The starting design was an antibody Fv directed at small ribosomal subunit protein eS6 from an unclassified Candidatus Micrarchaeota, and it had no reliably predicted position on that target. All structures and binding changes described here were computed from modelled interfaces, not measured.

Target sequence: MHRVKGDSMKIVFSDSKTGNSFQKEIEKAKESQLYGKTIGEKFDGGIIGLDGYTLEITGGSNREGTPMRKDVKGSRKTKAILGGGAGVRGLHRGQKIKKTVAGNTVGENTMQLNAKIAEAGAKPLADLGFTPKPKEAKPATEEKKK

Starting design: VH: QVQLQESGPGLVKPSETLSLTCTVSGFSLTDYYLHWVRQAPGKGLEWLGVIDKDRDTNYNTPFTSRLTISVDTSKNQFSLKLSSVTAADTAVYYCARQGLSYPDHWGQGTLVTVSS VL: EIVLTQSPDFQSVTPKEKVTITCRASQSIYANLHWYQQKPDQSPKLLIKHATESVSGIPSRFSGSGSGTDFTLTINSLEAEDAATYYCQQKKNMLMTFGQGTKLEIK

Predicted structure:
Amino acid sequence: MHRVKGDSMKIVFSDSKTGNSFQKEIEKAKESQLYGKTIGEKFDGGIIGLDGYTLEITGGSNREGTPMRKDVKGSRKTKAILGGGAGVRGLHRGQKIKKTVAGNTVGENTMQLNAKIAEAGAKPLADLGFTPKPKEAKPATEEKKK
Amino acid sequence: QVQLQESGPGLVKPSETLSLTCTVSGFSLTDYYLHWVRQAPGKGLEWLGVIDKDRDTNYNTPFTSRLTISVDTSKNQFSLKLSSVTAADTAVYYCARQGLSYPDHWGQGTLVTVSS
Amino acid sequence: EIVLTQSPDFQSVTPKEKVTITCRASQSIYANLHWYQQKPDQSPKLLIKHATESVSGIPSRFSGSGSGTDFTLTINSLEAEDAATYYCQQKKNMLMTFGQGTKLEIK
Repeated sequence: MHRVKGDSMKIVFSDSKTGNSFQKEIEKAKESQLYGKTIGEKFDGGIIGLDGYTLEITGGSNREGTPMRKDVKGSRKTKAILGGGAGVRGLHRGQKIKKTVAGNTVGENTMQLNAKIAEAGAKPLADLGFTPKPKEAKPATEEKKK
Repeated sequence: QVQLQESGPGLVKPSETLSLTCTVSGFSLTDYYLHWVRQAPGKGLEWLGVIDKDRDTNYNTPFTSRLTISVDTSKNQFSLKLSSVTAADTAVYYCARQGLSYPDHWGQGTLVTVSS
Repeated sequence: EIVLTQSPDFQSVTPKEKVTITCRASQSIYANLHWYQQKPDQSPKLLIKHATESVSGIPSRFSGSGSGTDFTLTINSLEAEDAATYYCQQKKNMLMTFGQGTKLEIK
């Protein structure tokens, strides 16, 4: 395993009011404040400069890109018998497969955390340094892909 | 203006079921983890259990056979049932909301005495 | 299960003194430890979150330190109103535990 500058956890969060998404790398020293939290738990947005905001964990992935799953306990990769959801695609009705997934708990191997804004603070996101990037428009039909 | 308020009978007979309700306001029950915590007279805080947004529960080990936590979203309430009570279950019972990884809002507590 | 052990169980203290309360976790909980104050006949009140972070409305004389397994709550200049019982608390994997409590009384 090679260490690279900027090898720190990235938080990707969404604002359901606007539909916008944003991302921010957190300080390596502050990553441990998220350790032991599970999908569905909330955390203080101040960790990424969102003072007064509360965020909710919705998912994430490890260093290899293995997705976290809410219904699988723990922070380590495990094989689970699954009928669908994160990391499982292409199943027929009623089919289940054994698949390697990351558990529901944030740990040292978590590299990306997905979150949503649960409670907004007093300042708008733009005042805190988060502005939507101009999007390159794509045909709506391409957004229908799963 | 987040508020939680416990209610229920203050006296319960041994072997019966203790039943308490927590009525909430200022937030949606479906967005938070909801806890019950108790404190026997002169003793420390004892966590009983939690119900999450998906109605999954986790109970402290000594209570797994006796404890039920449930939610009624239409009434903005969640409830505690503890069966087969004894005098050891005499305590102040608190409901609490978990905002972050800790309870951030508590009810004022209600004393339940288990006595013949 | 993670056990939190506080020390001391009881302390008789004089106003203006510096008071230190410790909490030890049975395994590492990183910085995920929180401190509460409970006065008689009241519900617990959050003092310190994530081991060291201040809480709005809490006097600055309260501070927290530590990470991993060893944590400390410090009251830098005790006031008479600080006579209370203090608890540490953690949550991991949906299971919550409290320390046994530290009672402070005024001499």

Binder residues are marked HC (heavy chain) or LC (light chain), and unmarked residues belong to the target. Numbering runs sequentially along each chain and follows no antibody scheme.

The first design, LC M94D in CDR-L3, ranked lower than the start. It exchanged a hydrophobic side chain for a short acid, but neither version could be placed reliably, so no contacts explained the result.

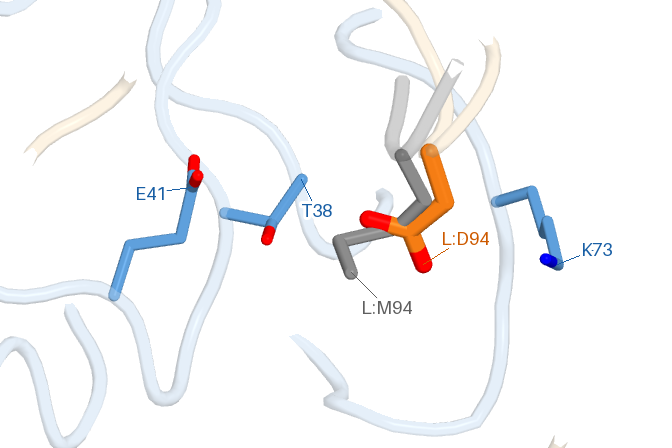
LC M94D with target T38, E41 and K73, showing the old side chain in gray, the new one in orange and target residues in blue. Throughout, dashed lines are the polar contacts of just the one model drawn; a bond that most other predictions lack is treated as absent in the text.

HC S101Q in CDR-H3 was predicted to be harmful. With a longer amide replacing the small hydroxyl side chain, the binding position remained uncertain.

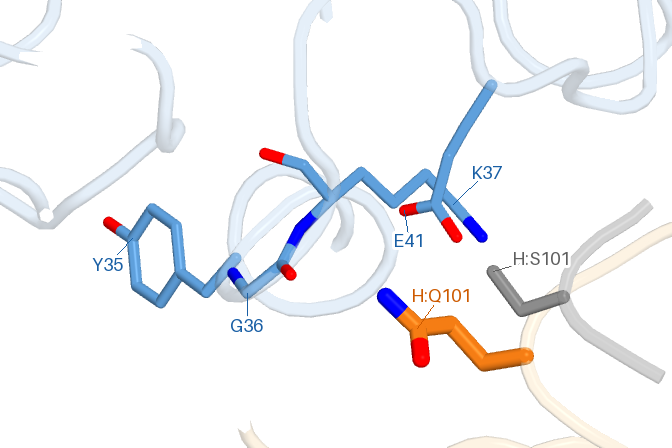
HC S101Q with target Y35, G36, K37 and E41.

Pairing HC S101D with LC Y30A scored below the start. This added an acid to CDR-H3 and removed an aromatic ring from CDR-L1. The pose was still unresolved, and the two effects could not be separated.

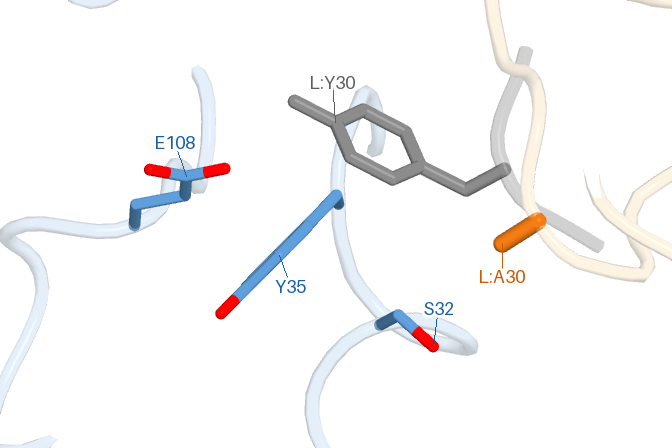
LC Y30A with target S32, Y35 and E108.

With HC Q98H in CDR-H3, predicted affinity fell. Swapping the amide for an imidazole yielded no dependable interface to interpret, and the start remained the working design.

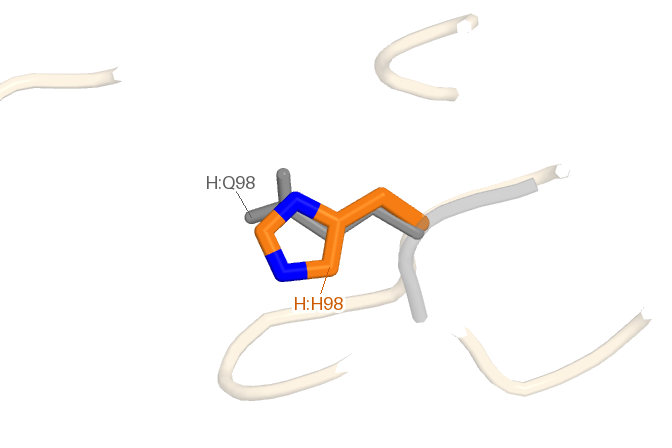
HC Q98H, with the old binder laid onto the new pose and no target residue near enough to draw.

LC K92F in CDR-L3 scored far above the start and became the working design. The Fv now adopted a well-defined pose, with the phenylalanine resting against Y35 and G36 in a target loop. A tyrosine beside a glycine offers a ring and exposed backbone, which probably suited an aromatic partner better than a flexible, charged lysine.

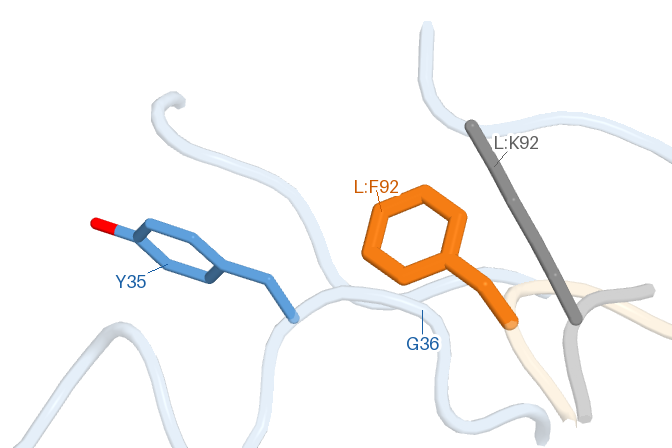
LC K92F with target Y35 and G36.

HC D31S in CDR-H1 was predicted to be harmless, with no clear gain, and the working design stayed unchanged. Both residues hydrogen-bonded to K42 through their own backbone, which suggested that the acidic side chain contributed little.

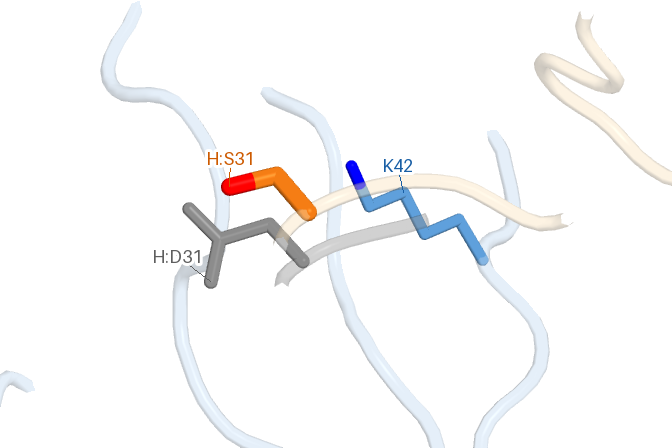
HC D31S with target K42.

Predicted affinity rose when HC D31S was combined with LC N93G, and both edits were carried forward. HC S31 kept the bond to K42. In CDR-L3, glycine preserved the backbone-to-backbone hydrogen bond with G36 but gave up the asparagine's hydrogen bond and packing with T105. Since HC D31S alone had been neutral, LC N93G was the likely source of the gain. The contacts did not explain it, although glycine may have eased the loop's fit against G36.

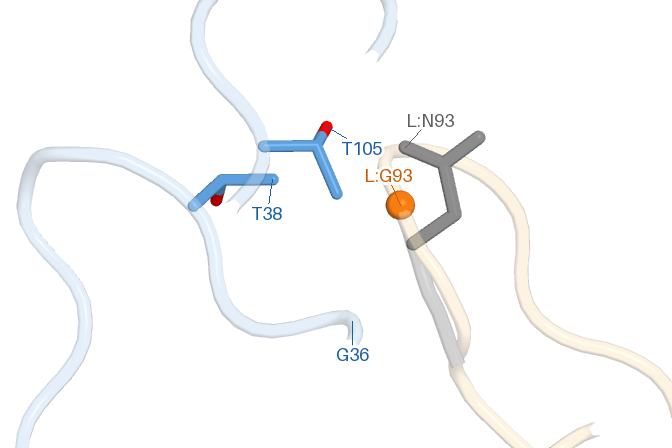
LC N93G with target G36, T38 and T105.

A design carrying HC D54Q and LC Y30M ranked far lower than the working design and could no longer be placed reliably. Beforehand, HC D54 in CDR-H2 had formed a salt bridge with K70, while LC Y30 had lain against S32, Y35 and E108 and hydrogen-bonded to E108. Glutamine lacks the charge, and methionine lacks both ring and hydroxyl, so either loss could have contributed.

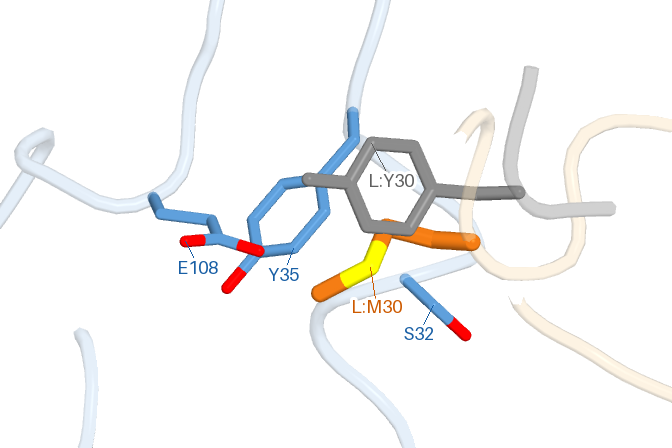
LC Y30M with target S32, Y35 and E108.

HC Y33N in CDR-H1 was predicted to be tolerated, ranking about level, and was not adopted. The tyrosine had hydrogen-bonded to the I39 backbone and covered G40 and E41 on a target strand, whereas asparagine only grazed E41. The contacts did not reveal why this loss cost so little.

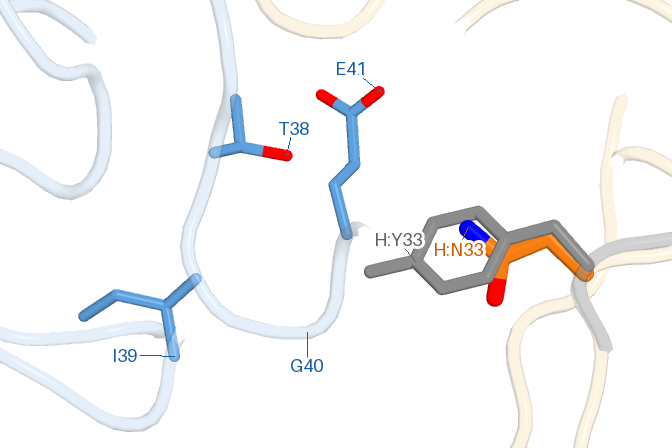
HC Y33N with target T38, I39, G40 and E41.

LC M94D, now made on the current working design, was predicted to be advantageous and was kept. Methionine had rested on T38. Aspartate instead lay against K73, formed a salt bridge with it and hydrogen-bonded to N104, a good chemical match for this polar, basic patch. The same edit had ranked lower in the starting design, so its value probably depended on a pose that brought those partners within reach.

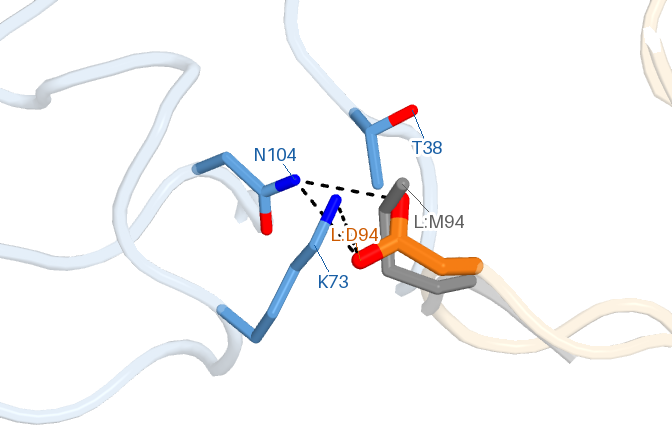
LC M94D with target T38, K73 and N104.

Together, HC Q98Y and LC F92L scored below the working design. HC Y98 hydrogen-bonded to E41, as the glutamine had. LC L92 still met G36 but no longer reached Y35, and LC Y30 lost its packing against S32. The thinner light-chain contact suggested that leucine was an incomplete substitute for the ring, though a cost from the bulkier HC Y98 could not be excluded.

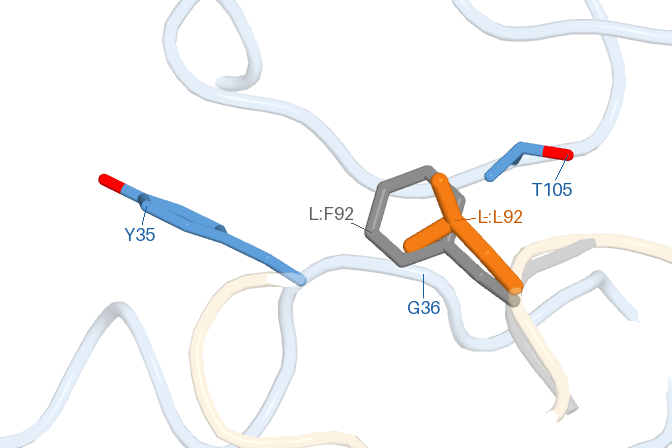
LC F92L with target Y35, G36 and T105.

The combination of LC H50Q and LC K91H was predicted to be severely damaging, and the pose became uncertain. LC H50 in CDR-L2 had made only glancing contact with K37, while LC K91 in CDR-L3 had formed a salt bridge with E41. Histidine is shorter than lysine and mostly uncharged, making loss of that bridge a plausible cause, but neither edit was tested alone.

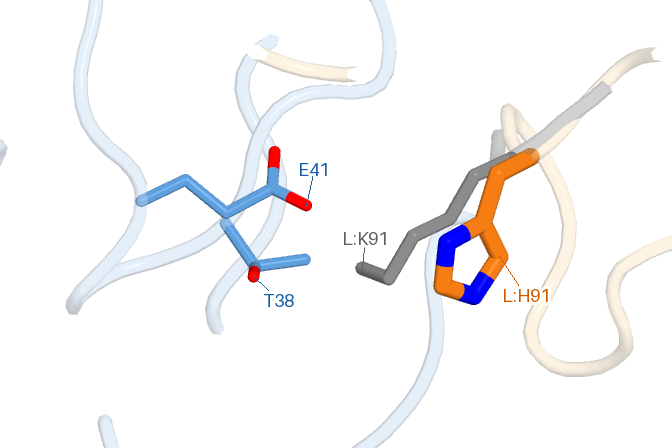
LC K91H with target T38 and E41.

HC Q98R ranked lower than the working design. Arginine turned the hydrogen bond with E41 into a salt bridge, and LC K91 gained a hydrogen bond to the G36 backbone, but HC S101 lost its bond to K37. Because E41 already paired with LC K91, a second large cation may have added little while disturbing CDR-H3.

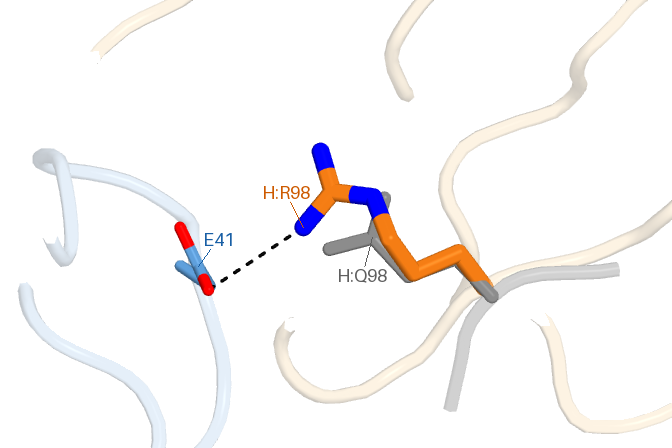
HC Q98R with target E41.

Predicted affinity fell with HC Y33E plus HC D54Q. In the working design, HC Y33 hydrogen-bonded to the backbone of I39 and E41 and packed against G40 and E41; glutamate merely brushed the latter two. HC Q54 kept only a faint contact with K70 in place of the salt bridge. As asparagine had been tolerated at HC position 33, losing the ring seemed an insufficient explanation. An acid placed near E41, the missing bridge, or both were more likely responsible.

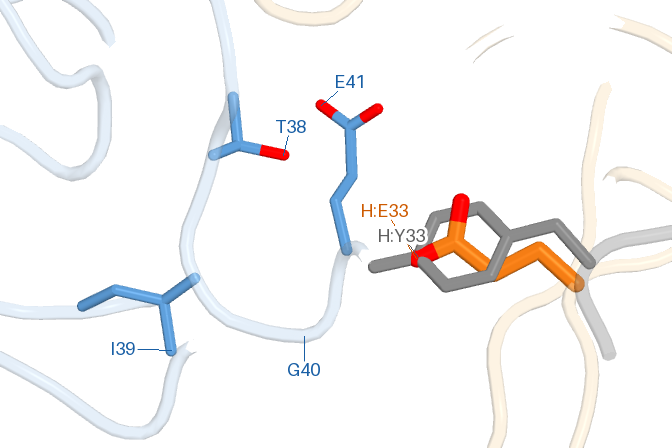
HC Y33E with target T38, I39, G40 and E41.

HC Y32W with LC D94Y was predicted to be harmful. In CDR-H1, tryptophan traded a hydrogen bond to E119 for packing against K42. LC Y94 contacted T38 and K73 and still bonded to N104, but lost the salt bridge. Elsewhere, HC K53 gained packing against G40, and HC L100 against D44. The extra contact apparently did not offset the lost polar interactions, although each edit's share was unknown.

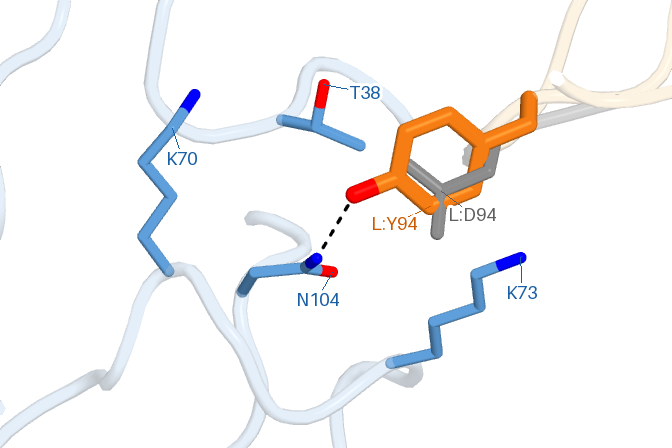
LC D94Y with target T38, K70, K73 and N104.

HC K53L in CDR-H2 left predicted affinity about unchanged and was not retained. Lysine had hydrogen-bonded to the G40 backbone and formed a salt bridge with E56, while leucine scarcely reached either. Those bonds may have only just repaid the cost of removing water from the charged group.

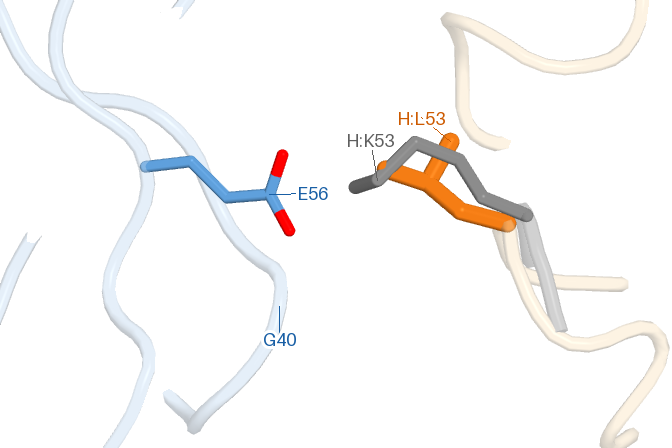
HC K53L with target G40 and E56.

The best design overall carried HC D31S, LC K92F, LC N93G and LC M94D. It ranked far higher than the start and had a confidently predicted interface.

Final design: VH: QVQLQESGPGLVKPSETLSLTCTVSGFSLTSYYLHWVRQAPGKGLEWLGVIDKDRDTNYNTPFTSRLTISVDTSKNQFSLKLSSVTAADTAVYYCARQGLSYPDHWGQGTLVTVSS VL: EIVLTQSPDFQSVTPKEKVTITCRASQSIYANLHWYQQKPDQSPKLLIKHATESVSGIPSRFSGSGSGTDFTLTINSLEAEDAATYYCQQKFGDLMTFGQGTKLEIK

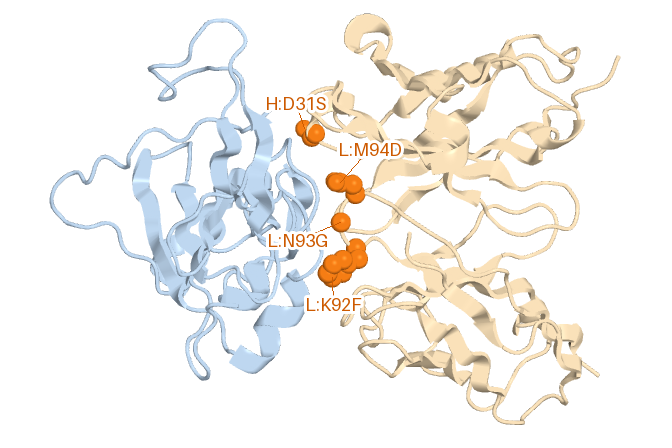
The whole final complex, with the target in pale blue, the binder in pale orange and side chains that differ from the start as orange spheres.

Against this target, the predictions most clearly favored three features of CDR-L3: an aromatic ring at LC 92 against Y35 and G36, glycine at LC 93 beside G36 and, once the pose was established, an acid at LC 94 facing K73 and N104. Glutamine at HC 98, bonded to E41, was preferred to arginine. Paired edits gave less direct support for keeping LC K91 opposite E41, LC Y30 against Y35 and E108, HC Y32 bonded to E119, and HC D54, which joined HC D52 and HC D56 around K70. HC positions 31, 33 and 53 each tolerated a substitution. The predictions disfavored designs that shrank the light-chain aromatics, removed the charged partners of E41, K70 or K73, or put a larger side chain at HC 98, even when new contacts appeared in exchange.